# Exploring a nanobody against a DUF960 protein

The target is a DUF960 domain-containing protein from Enterococcus: MFDNSQKRYVTRGVNTQISHQIQLACWRLIDRENQLDNELDYLQIFEFEVLTPRHLAIIHRQEEPERINRIIIELIECTILDTEKLWVIDDGSTQTMLLPEEY

The starting nanobody, numbered sequentially rather than by an antibody scheme, is: DVQLVESGGGLVQPGGSLRLSCAASESIAGLLLMAWYRQGPGEQRELVAVIPRGGKPRYADSVKGRFTISRDNAKNMVYLLMSNLRPEDTAVYYCNRYPAEPWGQGTQVTVSS

Predicted starting complex, target first:
Amino acid sequence: MFDNSQKRYVTRGVNTQISHQIQLACWRLIDRENQLDNELDYLQIFEFEVLTPRHLAIIHRQEEPERINRIIIELIECTILDTEKLWVIDDGSTQTMLLPEEY
Amino acid sequence: DVQLVESGGGLVQPGGSLRLSCAASESIAGLLLMAWYRQGPGEQRELVAVIPRGGKPRYADSVKGRFTISRDNAKNMVYLLMSNLRPEDTAVYYCNRYPAEPWGQGTQVTVSS
């Protein structure tokens, strides 16, 4: 699940609303779980909380097995986020980062 | 809008089998994750099984080894084969994308002697 040899895609909504730094952070969180040999669900859920103009909390969760982790990253540039959630889905063929409303 | 219609429910004895069908009004080939849900009497709706477009399905612990989800993208169908049914499998079964709230009427499965 989430094998790094498969193609990874982002939707137009992600590409326009989510900075590359935040996109990369979310991919790295998934890859971290694989490096730890932790079981991954099809759907990876990311929730964002702006703590300060320079700090973003990322909550990374999945339903089965239930897992939730929280990290804080320092933003390179002040970013206004229009969305509070981001999904990544592995459907067995591709891995797609998307906004929930795009699904 | 994709409309999903469940069928194949009925009355069955304990230990019996049923195959549920979910017919889509439009192509499901682009739908990444499909699922069956169920809701028993006085219970909250629960996820029974998930099938990705191109990978292995996942099952609730209560049905592992007894239920099999499959999808036929060419026929726009999702199936749930239920074997070795138990009274606690009695529920209305719904088909939808995962994650999503079920929209259909569902199909009633009743397991009783």

All structures and binding effects here are computed, not measured.

## 1. Y98R

In the binder's CDR3 loop, Y98 touches and hydrogen-bonds to target E63, while its backbone bonds to target Y103. Does Y98R do anything to binding? Yes, it is predicted to weaken it, so the starting design remains the template, the best design so far.

The arginine forms salt bridges with target D41 and E63, but binder R58 loses its own bridge to D41 and its backbone bond to target Y42. The two arginines may compete for one acid.

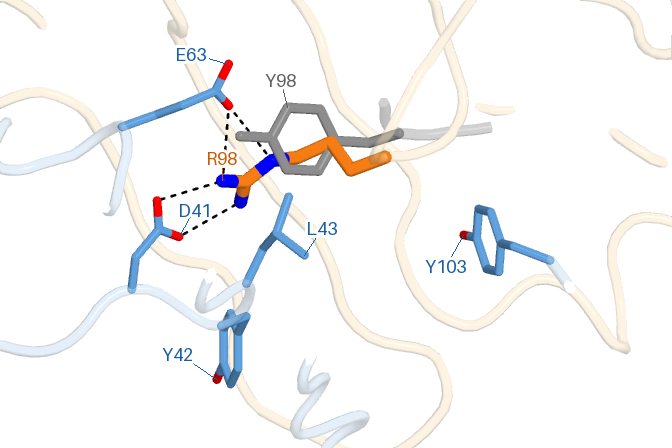
Y98R near target D41 and E63, with the old side chain gray, the new one orange and target residues blue. These views use one predicted model apiece and draw its polar contacts as dashes; a bond that most other predictions lack is treated as absent in the text.

## 2. L32F and G55N

L32 in CDR1 rests against target I89, D91 and Y103, and G55 in CDR2 grazes target D91 and G92. Should we expect L32F with G55N to leave binding intact or change it? The prediction is a change for the worse.

Phenylalanine keeps leucine's partners and asparagine adds none, while the binder loses links to target D41 and E63. Either substitution could be responsible.

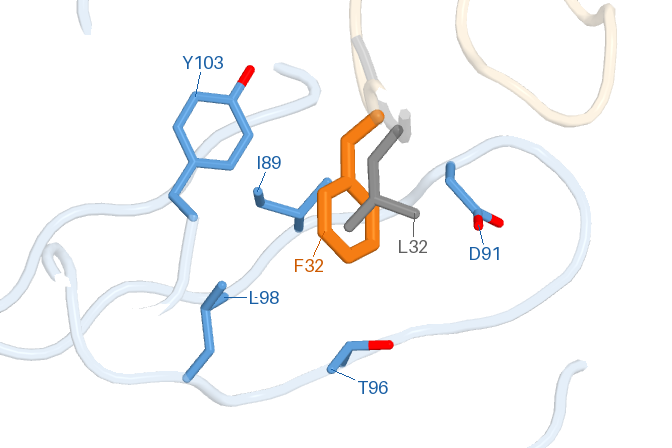
L32F beside target I89, D91 and Y103.

## 3. G55Q and R97K

Binder G55 sits at the interface's edge, whereas R97 in CDR3 lies against the target's last residue, Y103, and hydrogen-bonds to its backbone. With G55Q and R97K, is binding tightened or loosened? Greatly loosened, by the look of the model.

The mutant cannot be placed reliably. Lysine may be a poor substitute for arginine's flat, hydrogen-bonding tip, though the glutamine could also contribute.

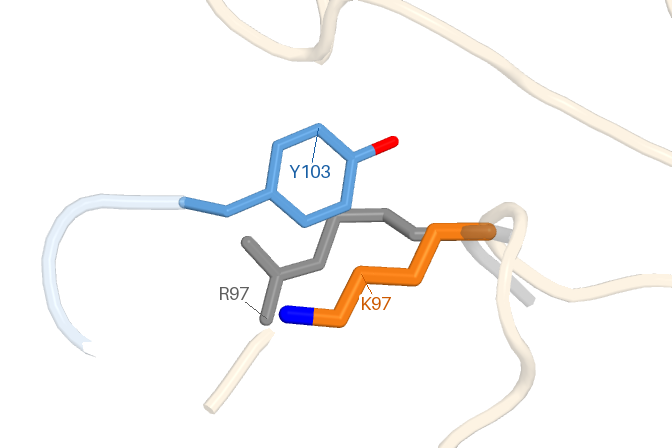
R97K beside target Y103.

## 4. P99N

P99 in CDR3 touches target L43 and W87. Would you agree that P99N makes a better binder? The prediction disagrees: it is about equal, and the template stays.

Asparagine keeps the contact with L43 but gives up W87, suggesting that proline is not essential here.

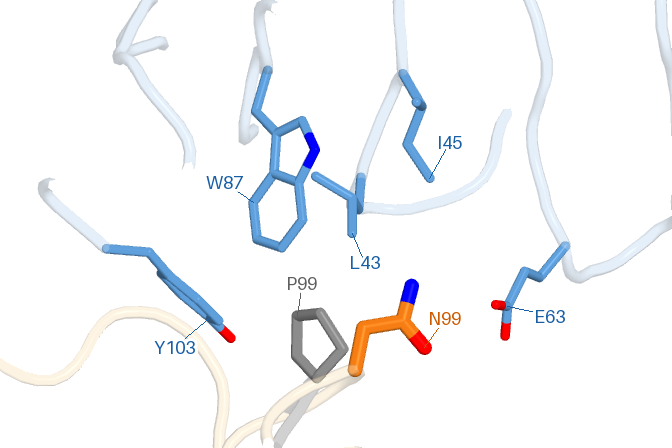
P99N near target L43 and W87.

## 5. Y98N

Binder Y98 reaches across to target E63. Does Y98N enhance binding? No, it sharply reduces predicted binding.

No dependable complex emerges. Asparagine can form hydrogen bonds, but is probably too short to fill tyrosine's place.

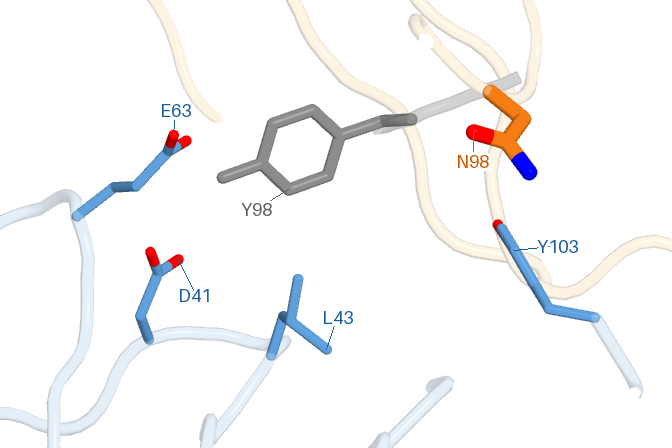
Y98N laid onto the template's pose, near target D41, L43 and E63.

## 6. L32P

Binder L32 covers target I89, D91 and Y103. Does L32P retain, exceed or fall short of the template's binding? It is predicted to fall short.

Proline still meets I89 and Y103 but misses D91. Its shorter reach and constrained backbone may fit this surface less well.

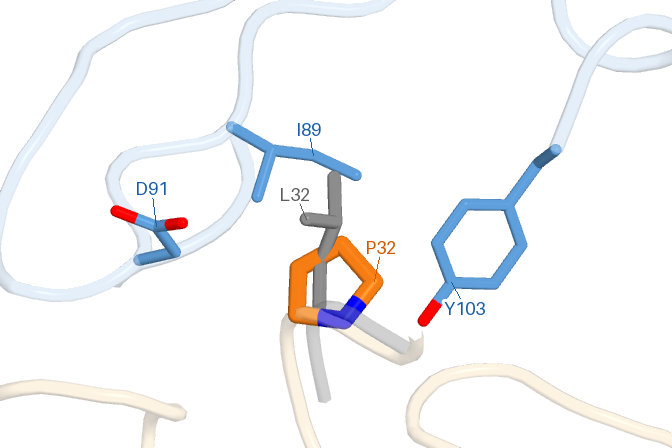
L32P beside target I89, D91 and Y103.

## 7. Y98R and P99L

Binder Y98 engages target E63, and binder P99 touches target L43 and W87. Do Y98R and P99L together affect binding at all? Yes, they strengthen predicted binding, and this mutant becomes the template.

R98 bridges target D41 and E63 and touches L43, while L99 lies against E63 and W87. The binder's framework Y37 also bonds to and presses on E63. Since Y98R alone does worse, P99L makes the difference in this pairing, perhaps by freeing the backbone while keeping W87 covered.

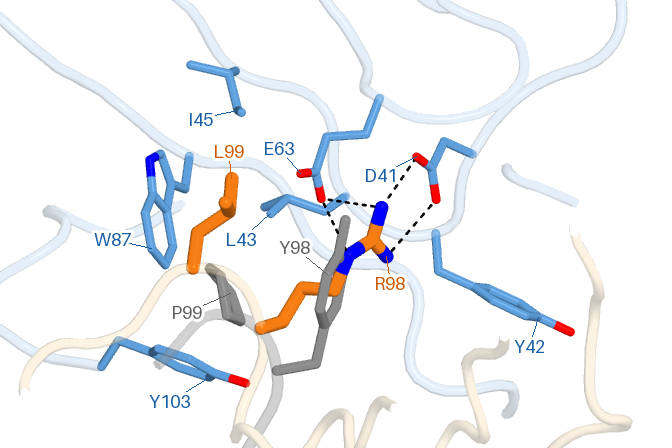
Y98R and P99L near target D41, L43, E63 and W87.

## 8. R98H

The template's new R98 pairs with target D41 and E63. Should R98H leave binding intact, or change it? Modelled binding changes, much for the worse.

The mutant's placement is uncertain. Histidine, shorter and mostly uncharged, is unlikely to span both acids.

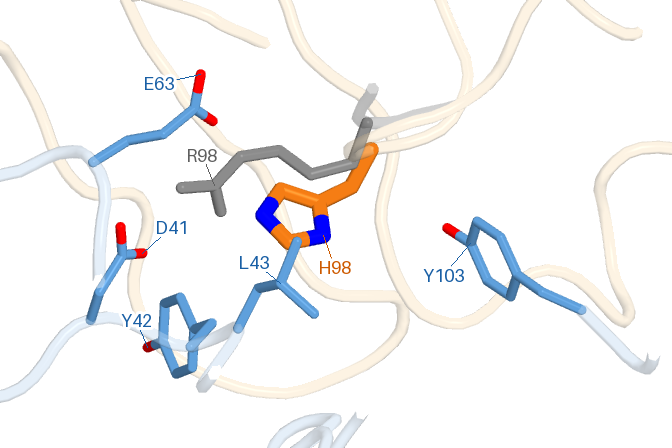
R98H laid onto the template's pose, near target D41 and E63.

## 9. R97S

Binder R97 holds target Y103 through packing and hydrogen bonds. Does R97S tighten or loosen binding? It loosens it greatly, according to the prediction.

No convincing bound arrangement appears. This lone substitution suggests that the arginine side chain is an anchor that little serine cannot replace.

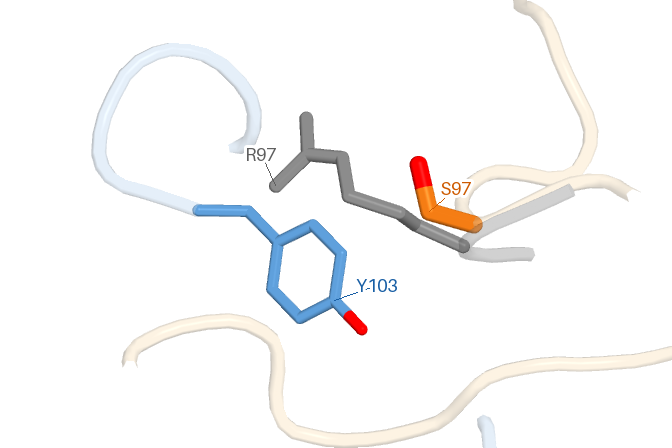
R97S beside target Y103.

## 10. L32Y and R53H

Binder L32 contacts target I89, D91 and Y103, and R53 in CDR2 forms a salt bridge with D91. Is it fair to claim that L32Y with R53H beats the template? No, it is predicted to bind far worse.

Y32 touches only Y103, and H53 has a backbone bond to D91 but no salt bridge. Lost packing and lost charge could both matter.

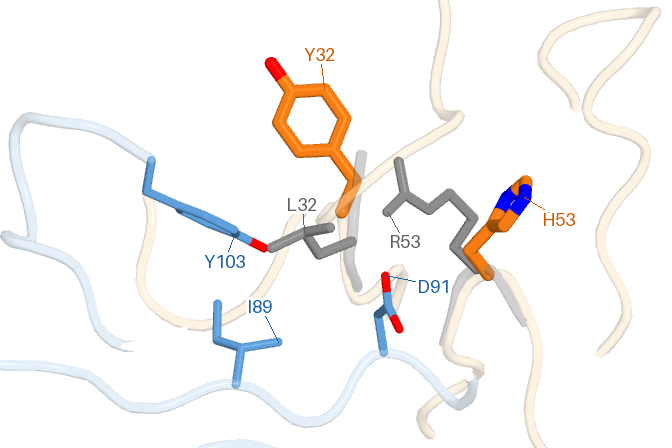
L32Y and R53H near target I89, D91 and Y103.

## 11. G54Y and R98P

G54 in CDR2 bonds backbone to backbone with target D91, while binder R98 bridges target D41 and E63. Do G54Y and R98P enhance binding? No, computed binding drops steeply.

Y54 keeps the backbone bond and adds packing against target D91, G92 and S93. P98 makes neither salt bridge, which plausibly explains the drop, though this pair cannot establish it.

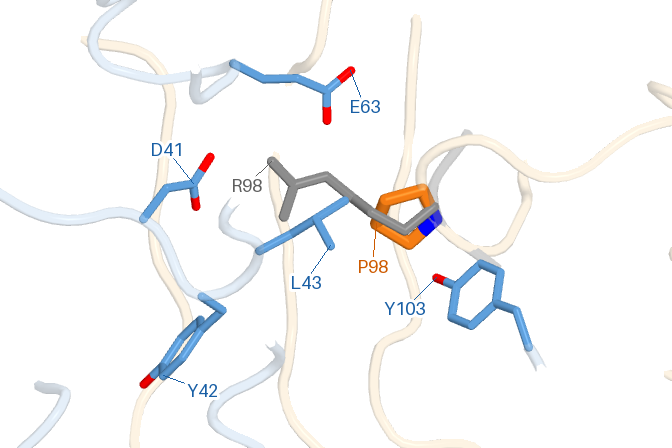
R98P near target D41, L43 and E63.

## 12. R53W

Binder R53 lies against target D91 and complements its charge. Does R53W match, surpass or trail the template? It trails far behind in predicted binding.

The model finds no trustworthy placement. Tryptophan removes the charge, and its rigid bulk may be hard to accommodate.

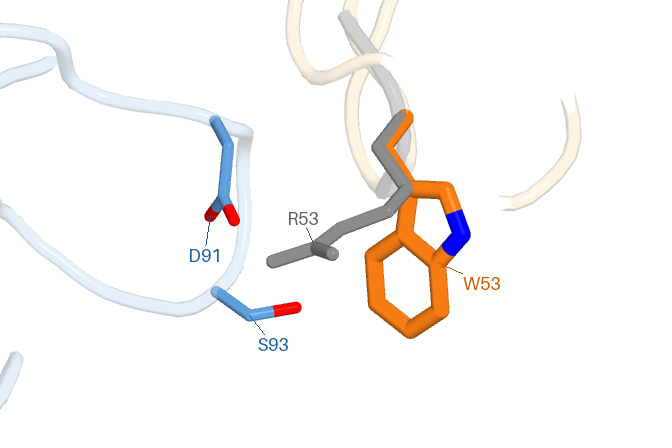
R53W near target D91 and S93.

## 13. P52S and L99Y

P52 in CDR2 nestles against target Y42 and D91, and binder L99 against target E63 and W87. Do P52S and L99Y make any difference? Yes, they are predicted to weaken binding severely.

Without a reliable complex, the cause is open: serine may leave a gap, or tyrosine may crowd its neighbors.

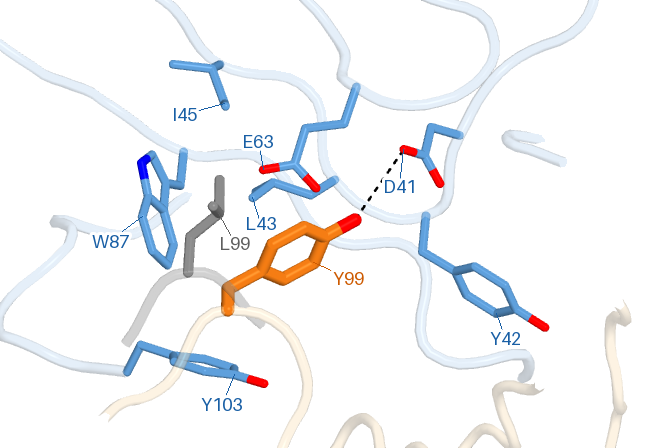
L99Y near target L43, E63 and W87.

## 14. L33V and R98E

L33 in CDR1 touches target Y42 and I89, and binder R98 pairs with target D41 and E63. Would you expect binding to survive L33V with R98E unchanged? The model has it becoming far worse.

The bound geometry is unresolved. Both acids probably repel the glutamate, although the smaller valine may add to the loss.

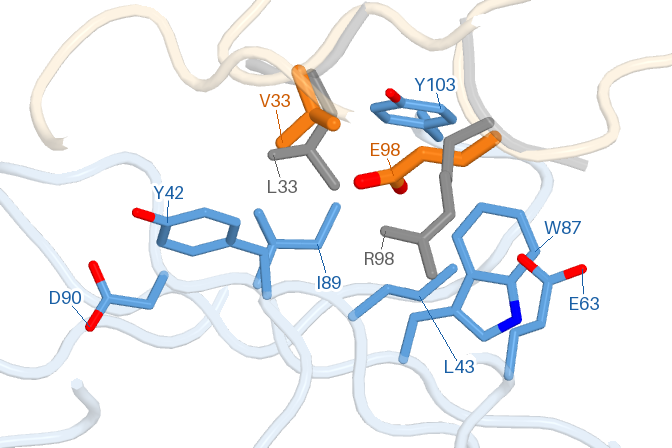
R98E and L33V laid onto the template's pose, near target Y42, E63 and I89.

## 15. L33I

Besides touching target Y42 and I89, binder L33 bonds through its backbone to target Y103. With L33I, is binding tighter or looser? Looser, going by the prediction.

Isoleucine keeps both packing partners but loses the hydrogen bond. Branching closer to the backbone may nudge it out of position.

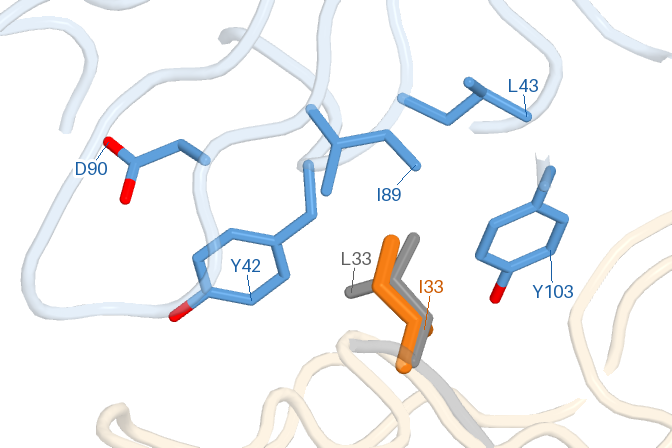
L33I near target Y42, I89 and Y103.

## 16. R53I

Binder R53 offers target D91 both packing and a positive charge. Would you agree that R53I improves on the template? The model says otherwise: it binds worse.

Isoleucine still touches D91, but the salt bridge disappears, as does binder L32's contact with target Y103. As with R53W, the missing charge probably matters.

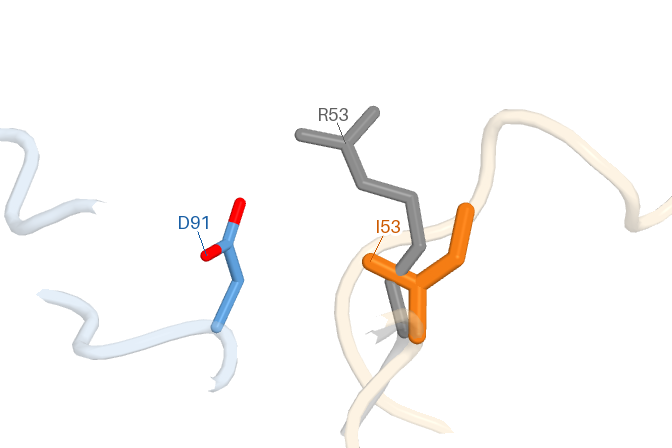
R53I beside target D91.

## 17. G30N

G30 in CDR1 has no consistent contact with the target. Does G30N enhance binding? Yes, predicted binding improves, and G30N joins the template.

N30 makes no lasting contact either, although the binder's framework L47 now touches target E63. The contacts offer no direct explanation; an effect on loop shape is possible.

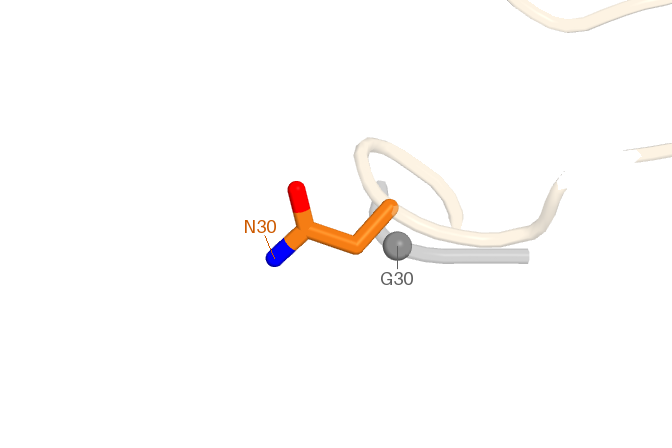
G30N, with no target residue close enough to draw.

## 18. Y59S and R97Y

Y59 in CDR2 only brushes target E64, while binder R97 grips target Y103. Does Y59S with R97Y retain, exceed or fall short of the template's binding? It falls far short in the prediction.

No credible docked structure results. Given R97S, losing the arginine is the likelier cause, though Y59S is not tested alone.

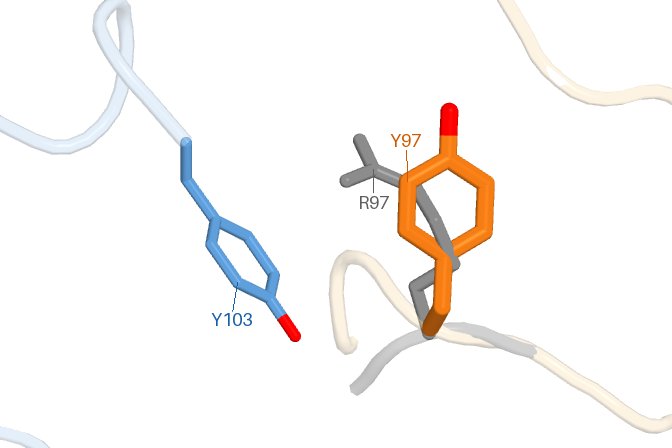
R97Y laid onto the template's pose, beside target Y103.

## 19. G54Y

Binder G54 meets target D91 through a backbone hydrogen bond. Does G54Y alone do anything to binding? Yes, it strengthens predicted binding and is carried forward.

Tyrosine preserves the bond and lies against target G92 and S93, probably covering surface that glycine leaves bare. This points to R98P as the trouble in mutant 11.

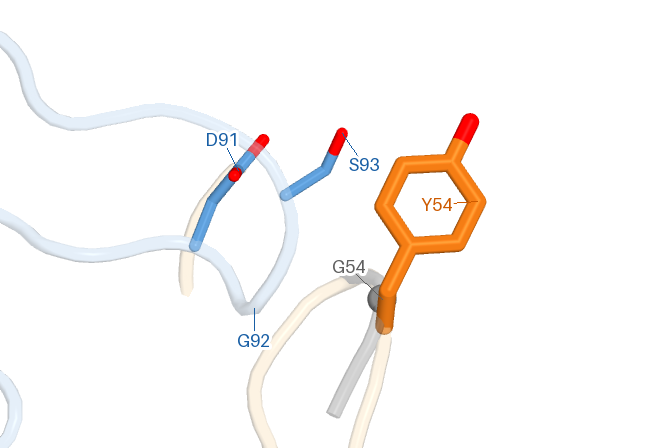
G54Y near target D91, G92 and S93.

## What this target wants from a binder

The best design combines G30N, G54Y, Y98R and P99L. Its interface is confidently modelled, and it is predicted to bind far better than the starting design: DVQLVESGGGLVQPGGSLRLSCAASESIANLLLMAWYRQGPGEQRELVAVIPRYGKPRYADSVKGRFTISRDNAKNMVYLLMSNLRPEDTAVYYCNRRLAEPWGQGTQVTVSS

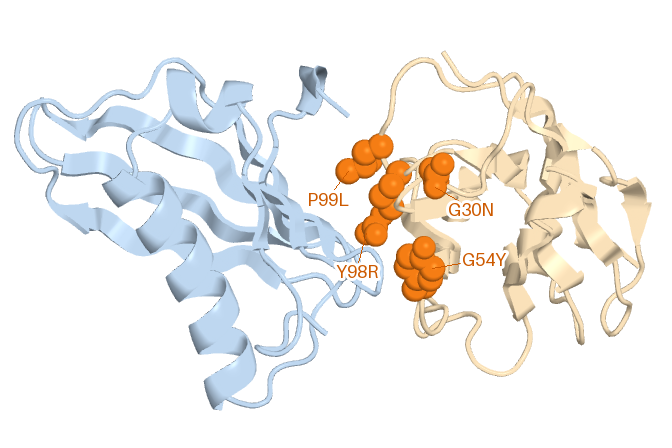
The final complex, with the target pale blue, the binder pale orange and side chains that differ from the start as orange spheres.

The predictions favor three binder arginines: R53 for target D91, R97 for the target's terminal Y103, and R98 for target D41 and E63. R98 helps alongside leucine at 99, which covers target W87, but hurts alongside proline, so charge alone does not seem sufficient.

They also favor leucines at binder positions 32 and 33, against the target's Y42, I89 and Y103 surface, and tyrosine at 54, over target G92 and S93. Asparagine at binder position 30 is preferred for unclear reasons.

The predictions argue against replacing those arginines, reshaping the CDR1 leucines, or putting a short or acidic side chain at 98. A substitution that fares poorly in one setting can still deserve another try, as Y98R and G54Y show.